User: The target is the Stage 0 sporulation protein A homolog from Clostridia, or one domain of it: MYKILIVEDDLTIAKTIEAHLVKWDYEVRCIKDFKNVQEEFIAFEPQLVLMDILLPFYNGFHWCTQIRAISKVPMIFLSSASDNMNIVMAMNMGGDDFIEKPFDLNVLTAKIQALLRRTYSFQGQLNVLEYKGVILNLNDAALTYEGRKLDLTKNDFKILQILMENAGKIVKRERIMERLWESDEFIDDNTLTVNITRLRRKLEGIGITDFICTKKGIGYLLE

The starting minibinder is: GRKYNLEMYALPGEDGIFYTLIATDEDKDDHYIKFPSDPTVEQIFSRARKKLGSDIIIQSLEIFN

Where do they meet?

Reply: The binder's strands lie against the target's helical stretch from N190 to R201, and reach target T153, K154, N155 and D188 nearby. Every structure and outcome here is predicted, with no binding measurements behind it. Each mutation changes the binder, and each mutant is compared with the parent, the best design so far.

User: Is the L11→F, D29→Q mutant worse at binding than the parent?

Reply: Yes, it is predicted to be far worse. Binder L11 lies against target T193, V194 and T197; the bulkier F11 loses T193, and neighbouring Y9 loses T197. Q29 gives up D29's salt bridge to target K154. Either mutation could be responsible.

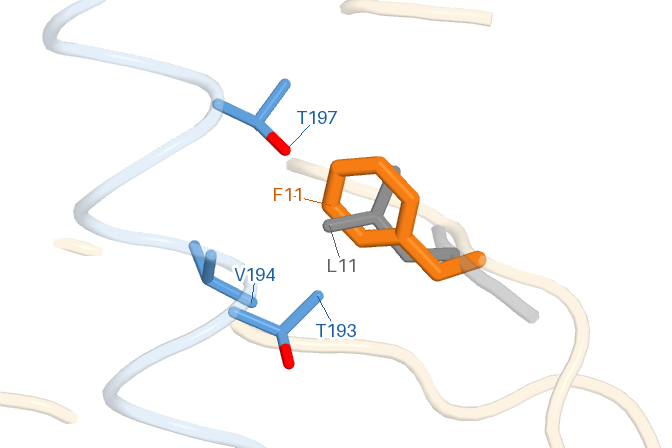
L11→F beside target T193, V194 and T197, with the old side chain gray, the new one orange and target residues blue. In every panel, a dashed line is a polar contact in that particular model; the text goes by what most predictions agree on, which may be fewer bonds.

User: How does Y9→F with E62→T fare?

Reply: Worse, by prediction. F9 keeps the tyrosine's contacts with target V194, T197 and R198. T62, on strand 4, loses a glancing contact with target R201 and removes a negative charge near it, which may be the cost.

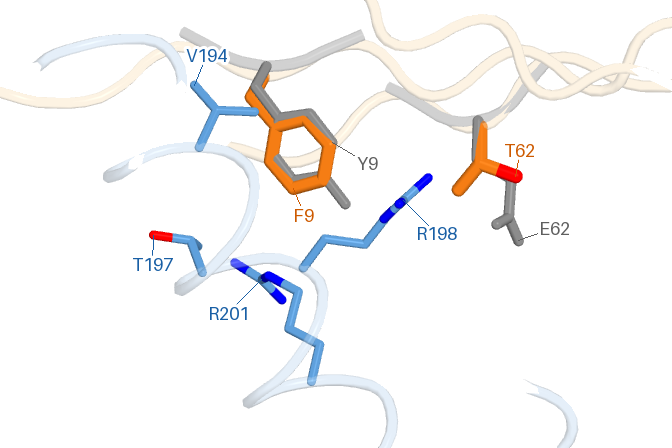
Y9→F and E62→T with target V194, T197, R198 and R201.

User: Does binding survive Y9→F with F64→M?

Reply: Yes, predicted binding is about unchanged, and the parent stays. M64 rests against target R201 as F64 does. Since Y9→F is tolerated here, E62→T is the likelier cause of the previous loss.

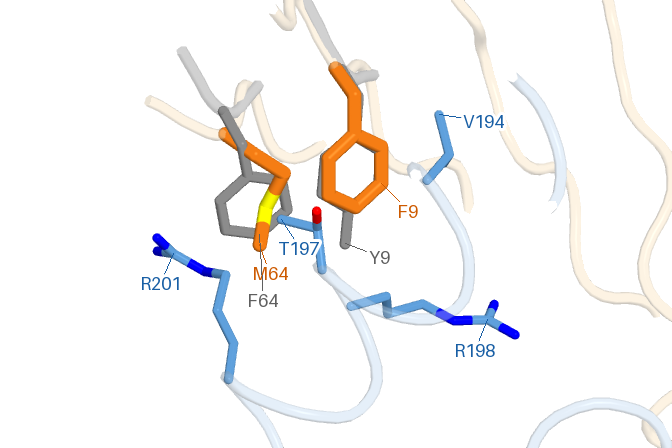
Y9→F and F64→M with target V194, T197, R198 and R201.

User: Is D29→A with K34→E worse than the parent?

Reply: Yes, it is modelled as worse. Both strand 3 positions lose salt bridges: A29 only grazes target K154, and E34 puts a negative charge beside target D188, the lysine's former partner. Both changes plausibly contribute.

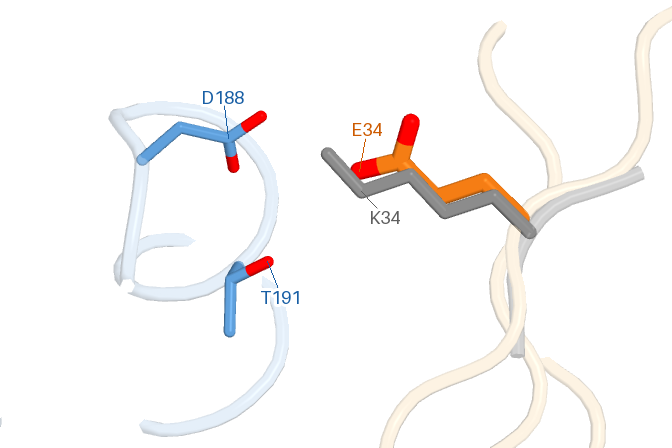
K34→E near target D188 and T191.

User: How does S46→E with E62→D do?

Reply: It is predicted to do better and becomes the parent. Position 46, on the binder's helix, has no lasting target contact either way, and D62 drops the slight contact with target R201. Contacts don't explain the gain, though D62, unlike T62, preserves the negative charge.

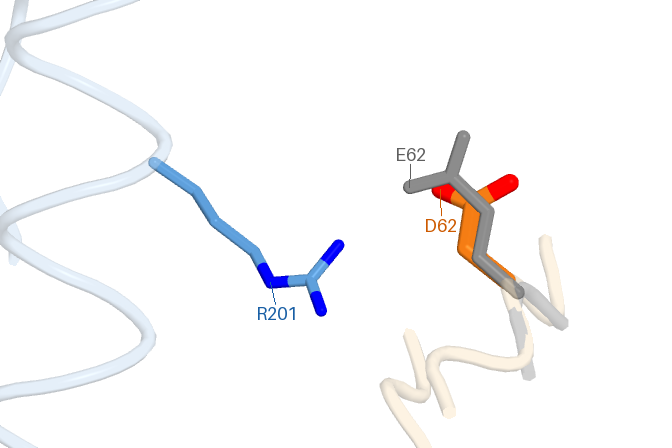
E62→D near target R201.

User: Does binding come through T20→S and Y32→F intact?

Reply: No, it is expected to weaken. S20, on strand 2, lacks threonine's methyl and hardly reaches target V194. F32 still lies against target I187, T191 and N195, but without the hydroxyl it loses the hydrogen bonds to N155 and N195. Binder D30 picks up N155, apparently without making up the difference.

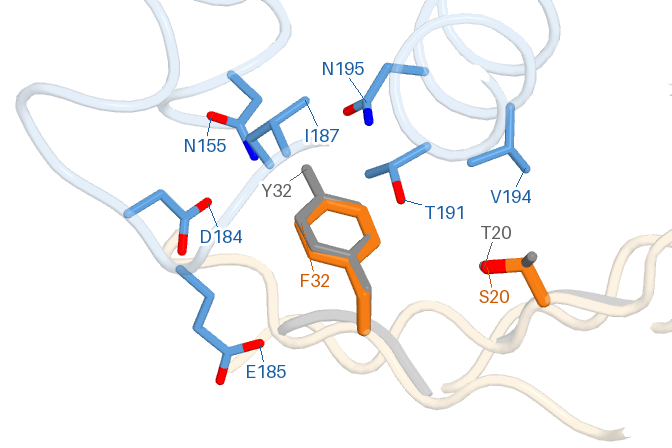
T20→S and Y32→F with target N155, I187, T191, V194 and N195.

User: Is the K28→S, Y32→E mutant worse?

Reply: Yes, far worse in the prediction. S28 keeps the backbone hydrogen bond to target K154 but leaves T153. E32 hydrogen-bonds to target T191, yet loses N155, I187 and N195 and sits near acidic E185. Binder E14 also ends up near target D189, so repulsion may add to the lost contacts.

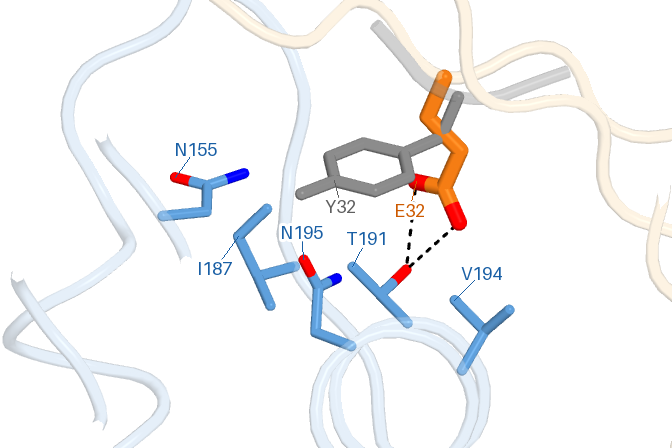
Y32→E among target N155, I187, T191 and N195.

User: How does H31→Y with F64→L compare?

Reply: About equally in the models, so the parent is kept. Neither residue at 31 holds a target contact, and L64 leans on target R201. Position 64 seems to accept various sizeable nonpolar side chains.

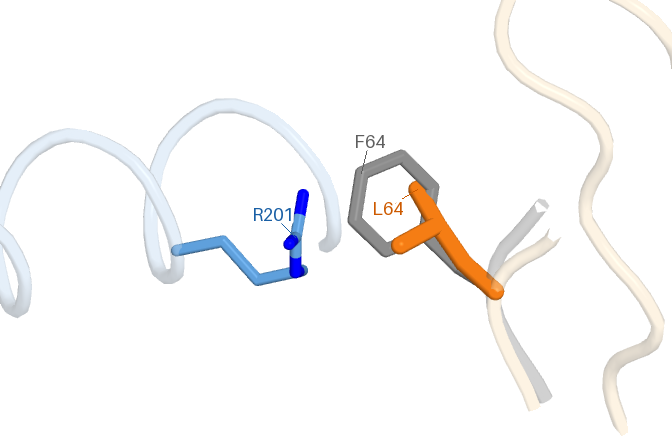
F64→L beside target R201.

User: Does binding survive Y9→E with F18→I?

Reply: No, it is predicted to weaken greatly. E9 gains a salt bridge to target R201 but leaves T197 and R198. I18, on strand 2, keeps target N190 and loses T193 and V194. The new charge pair apparently cannot replace two rings covering the helix.

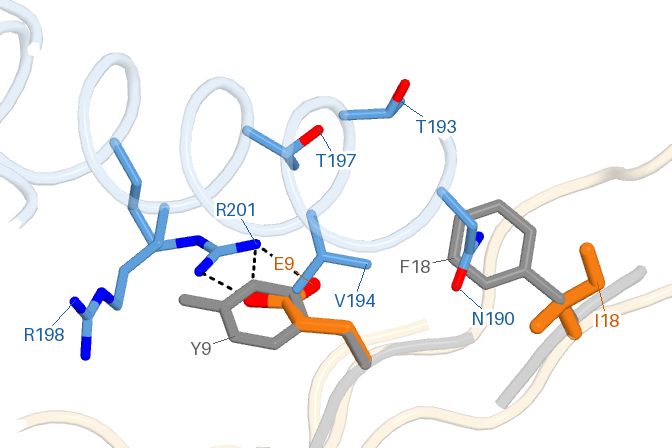
Y9→E and F18→I along target N190, T193, V194, T197, R198 and R201.

User: Is D29→N with R49→Y worse?

Reply: No, it is computed to be better, and both mutations are carried forward. N29 stays against target K154, trading the salt bridge for a hydrogen bond, so a charge is evidently not essential there. Helix position 49 makes no stable target contact before or after. Neither mutation can be credited alone.

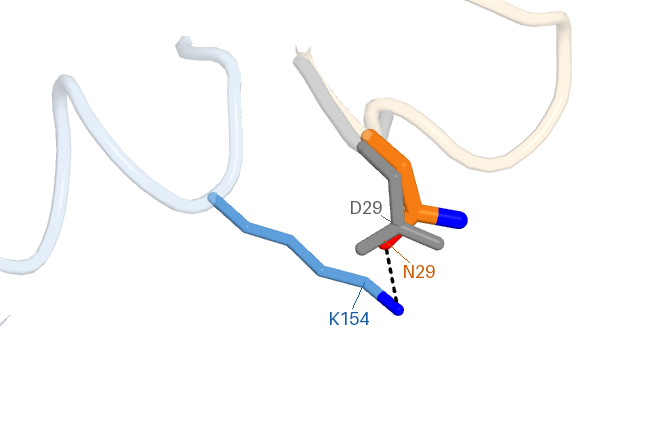
D29→N beside target K154.

User: How does I17→T with Q59→E fare?

Reply: Better, as predicted binding goes, and this mutant becomes the parent. Position 17 on strand 2 and position 59 in a loop have no persistent target contacts in either design, so the interface offers no explanation.

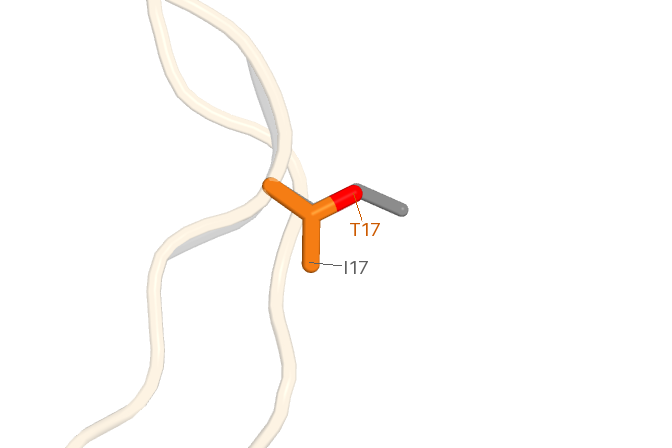
I17→T, with no target residue close enough to draw.

User: Does binding stay intact with Y9→L and H31→D?

Reply: No, modelled binding weakens. In this parent, Y9 also hydrogen-bonds to target R201. L9 keeps V194 and T197 but loses R198 and R201, while D31 loses a faint contact with target E185. Binder E7's salt bridge to R201 and Y32's packing against N195 go too. Leucine may cover too little of this surface.

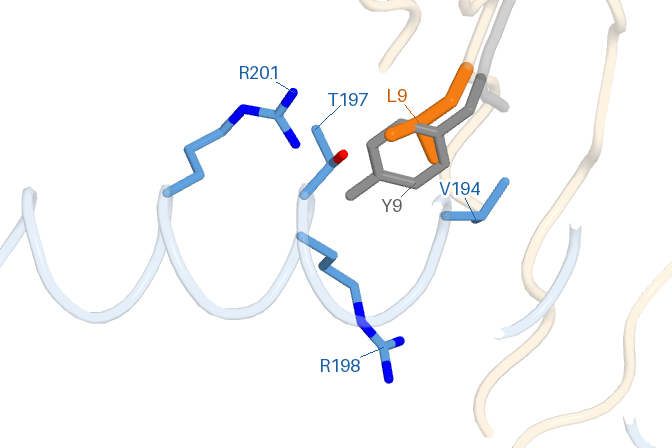
Y9→L against target V194, T197, R198 and R201.

User: Is F18→N with K28→W worse than the parent?

Reply: Yes, the prediction is worse. W28 adds target D151 and L152 to the lysine's contacts, but the small, polar N18 keeps only target N190, leaving T193 and V194. That loss probably outweighs the extra packing.

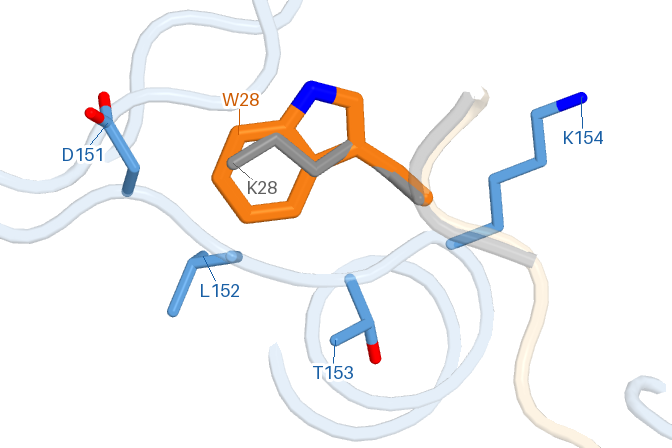
K28→W beside target D151, L152, T153 and K154.

User: Briefly, how does D30→E with K34→A do?

Reply: It is expected to do far worse. The longer E30 retains target T153 and R198 and reaches N155, but approaches acidic D156. A34 loses the salt bridge to target D188. On strand 1, binder E7 and Y9 lose their bonds to R201, and Y9 leaves T197, suggesting a shifted fit.

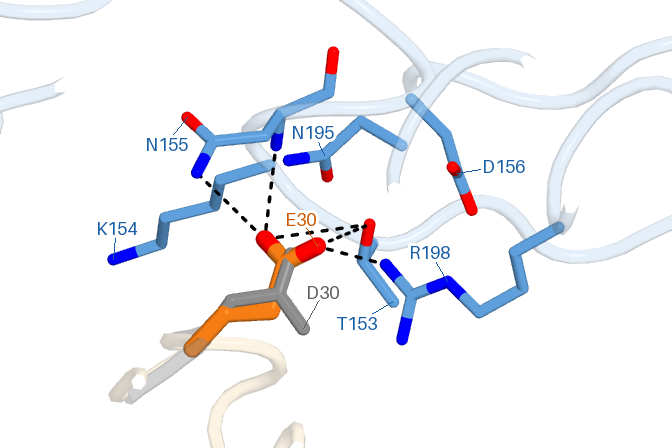
D30→E among target T153, N155, D156 and R198.

User: Does binding survive F18→L with Y32→E?

Reply: No, the predicted loss is large. L18, like isoleucine and asparagine, holds only target N190. E32 again keeps T191 while losing N155, I187 and N195. Binder D30 gains a hydrogen bond to N155, but E7 and Y9 lose their bonds to R201. Both rings seem hard to replace.

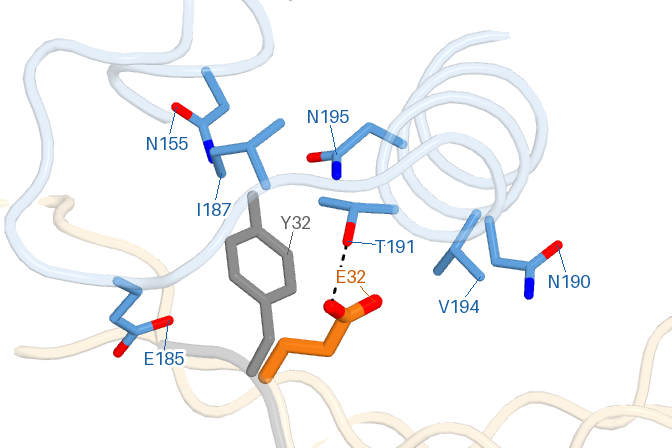
Y32→E near target N155, I187, T191 and N195.

User: Is the I22→E, D27→Y mutant worse?

Reply: Yes, it is computed to be far worse. Loop position 27 only brushes target K154 either way. E22, on strand 2, keeps isoleucine's contacts with target V194 and R198 and forms a salt bridge to R198, but binder E7 loses its hold on that arginine. The acids may compete, and a charge probably suits nonpolar V194 poorly.

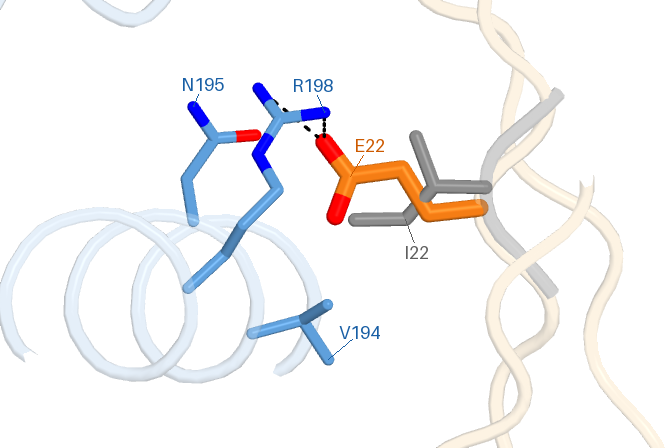
I22→E beside target V194, N195 and R198.

User: How does E7→R with K28→F fare?

Reply: Far worse, by prediction. R7 forfeits the salt bridges to target R198 and R201 and brings positive charge close to R198 and K202, while binder Y9 loses its hydrogen bond to R201. F28 keeps the backbone bond to target K154 but leaves T153. The charge reversal is the likelier cause.

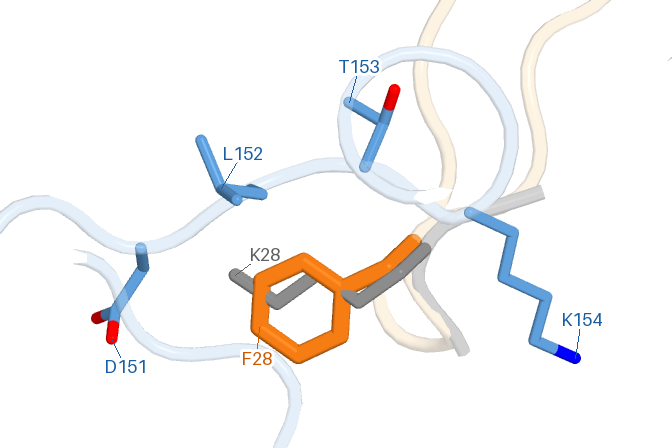
K28→F near target D151, L152, T153 and K154.

User: Which design is best overall?

Reply: The one carrying I17→T, D29→N, S46→E, R49→Y, Q59→E and E62→D: GRKYNLEMYALPGEDGTFYTLIATDEDKNDHYIKFPSDPTVEQIFERAYKKLGSDIIIESLDIFN

Its predicted binding is far better than the starting design's, and the interface is modelled with confidence. Of the mutated residues, only N29 steadily touches the target, so much of the gain is unexplained.

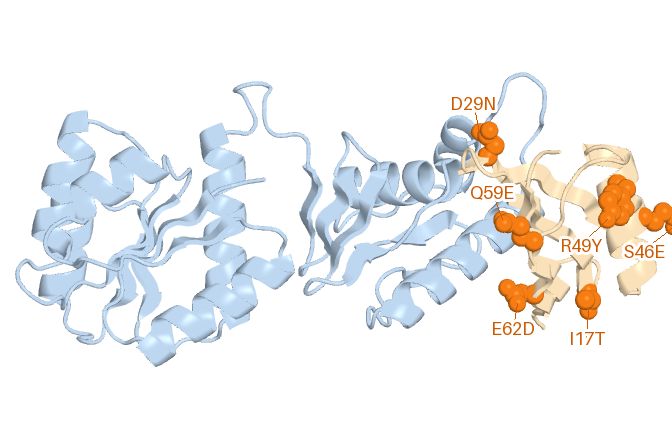
The final complex, with the target pale blue, the binder pale orange and side chains that differ from the start as orange spheres.

User: What does this target want from a binder?

Reply: The predictions favor a largely nonpolar cover over target T193, V194 and T197: an aromatic ring at binder position 9, phenylalanine at 18, and L11, T20 and I22 alongside. Around it they favor E7 pairing with target R198 and R201, the short acid D30 with R198, and K34 with D188. Tyrosine suits 32, where it both packs and hydrogen-bonds to target N155 and N195. Asparagine or aspartate at 29 holds target K154, as does the backbone at 28, while 64 accepts phenylalanine, methionine or leucine.

They disfavor removing the rings at 9, 18 or 32, placing an acid at 9, 22, 32 or 34, and putting a positive charge at 7. Because the mutations come in pairs, each of these preferences is an inference.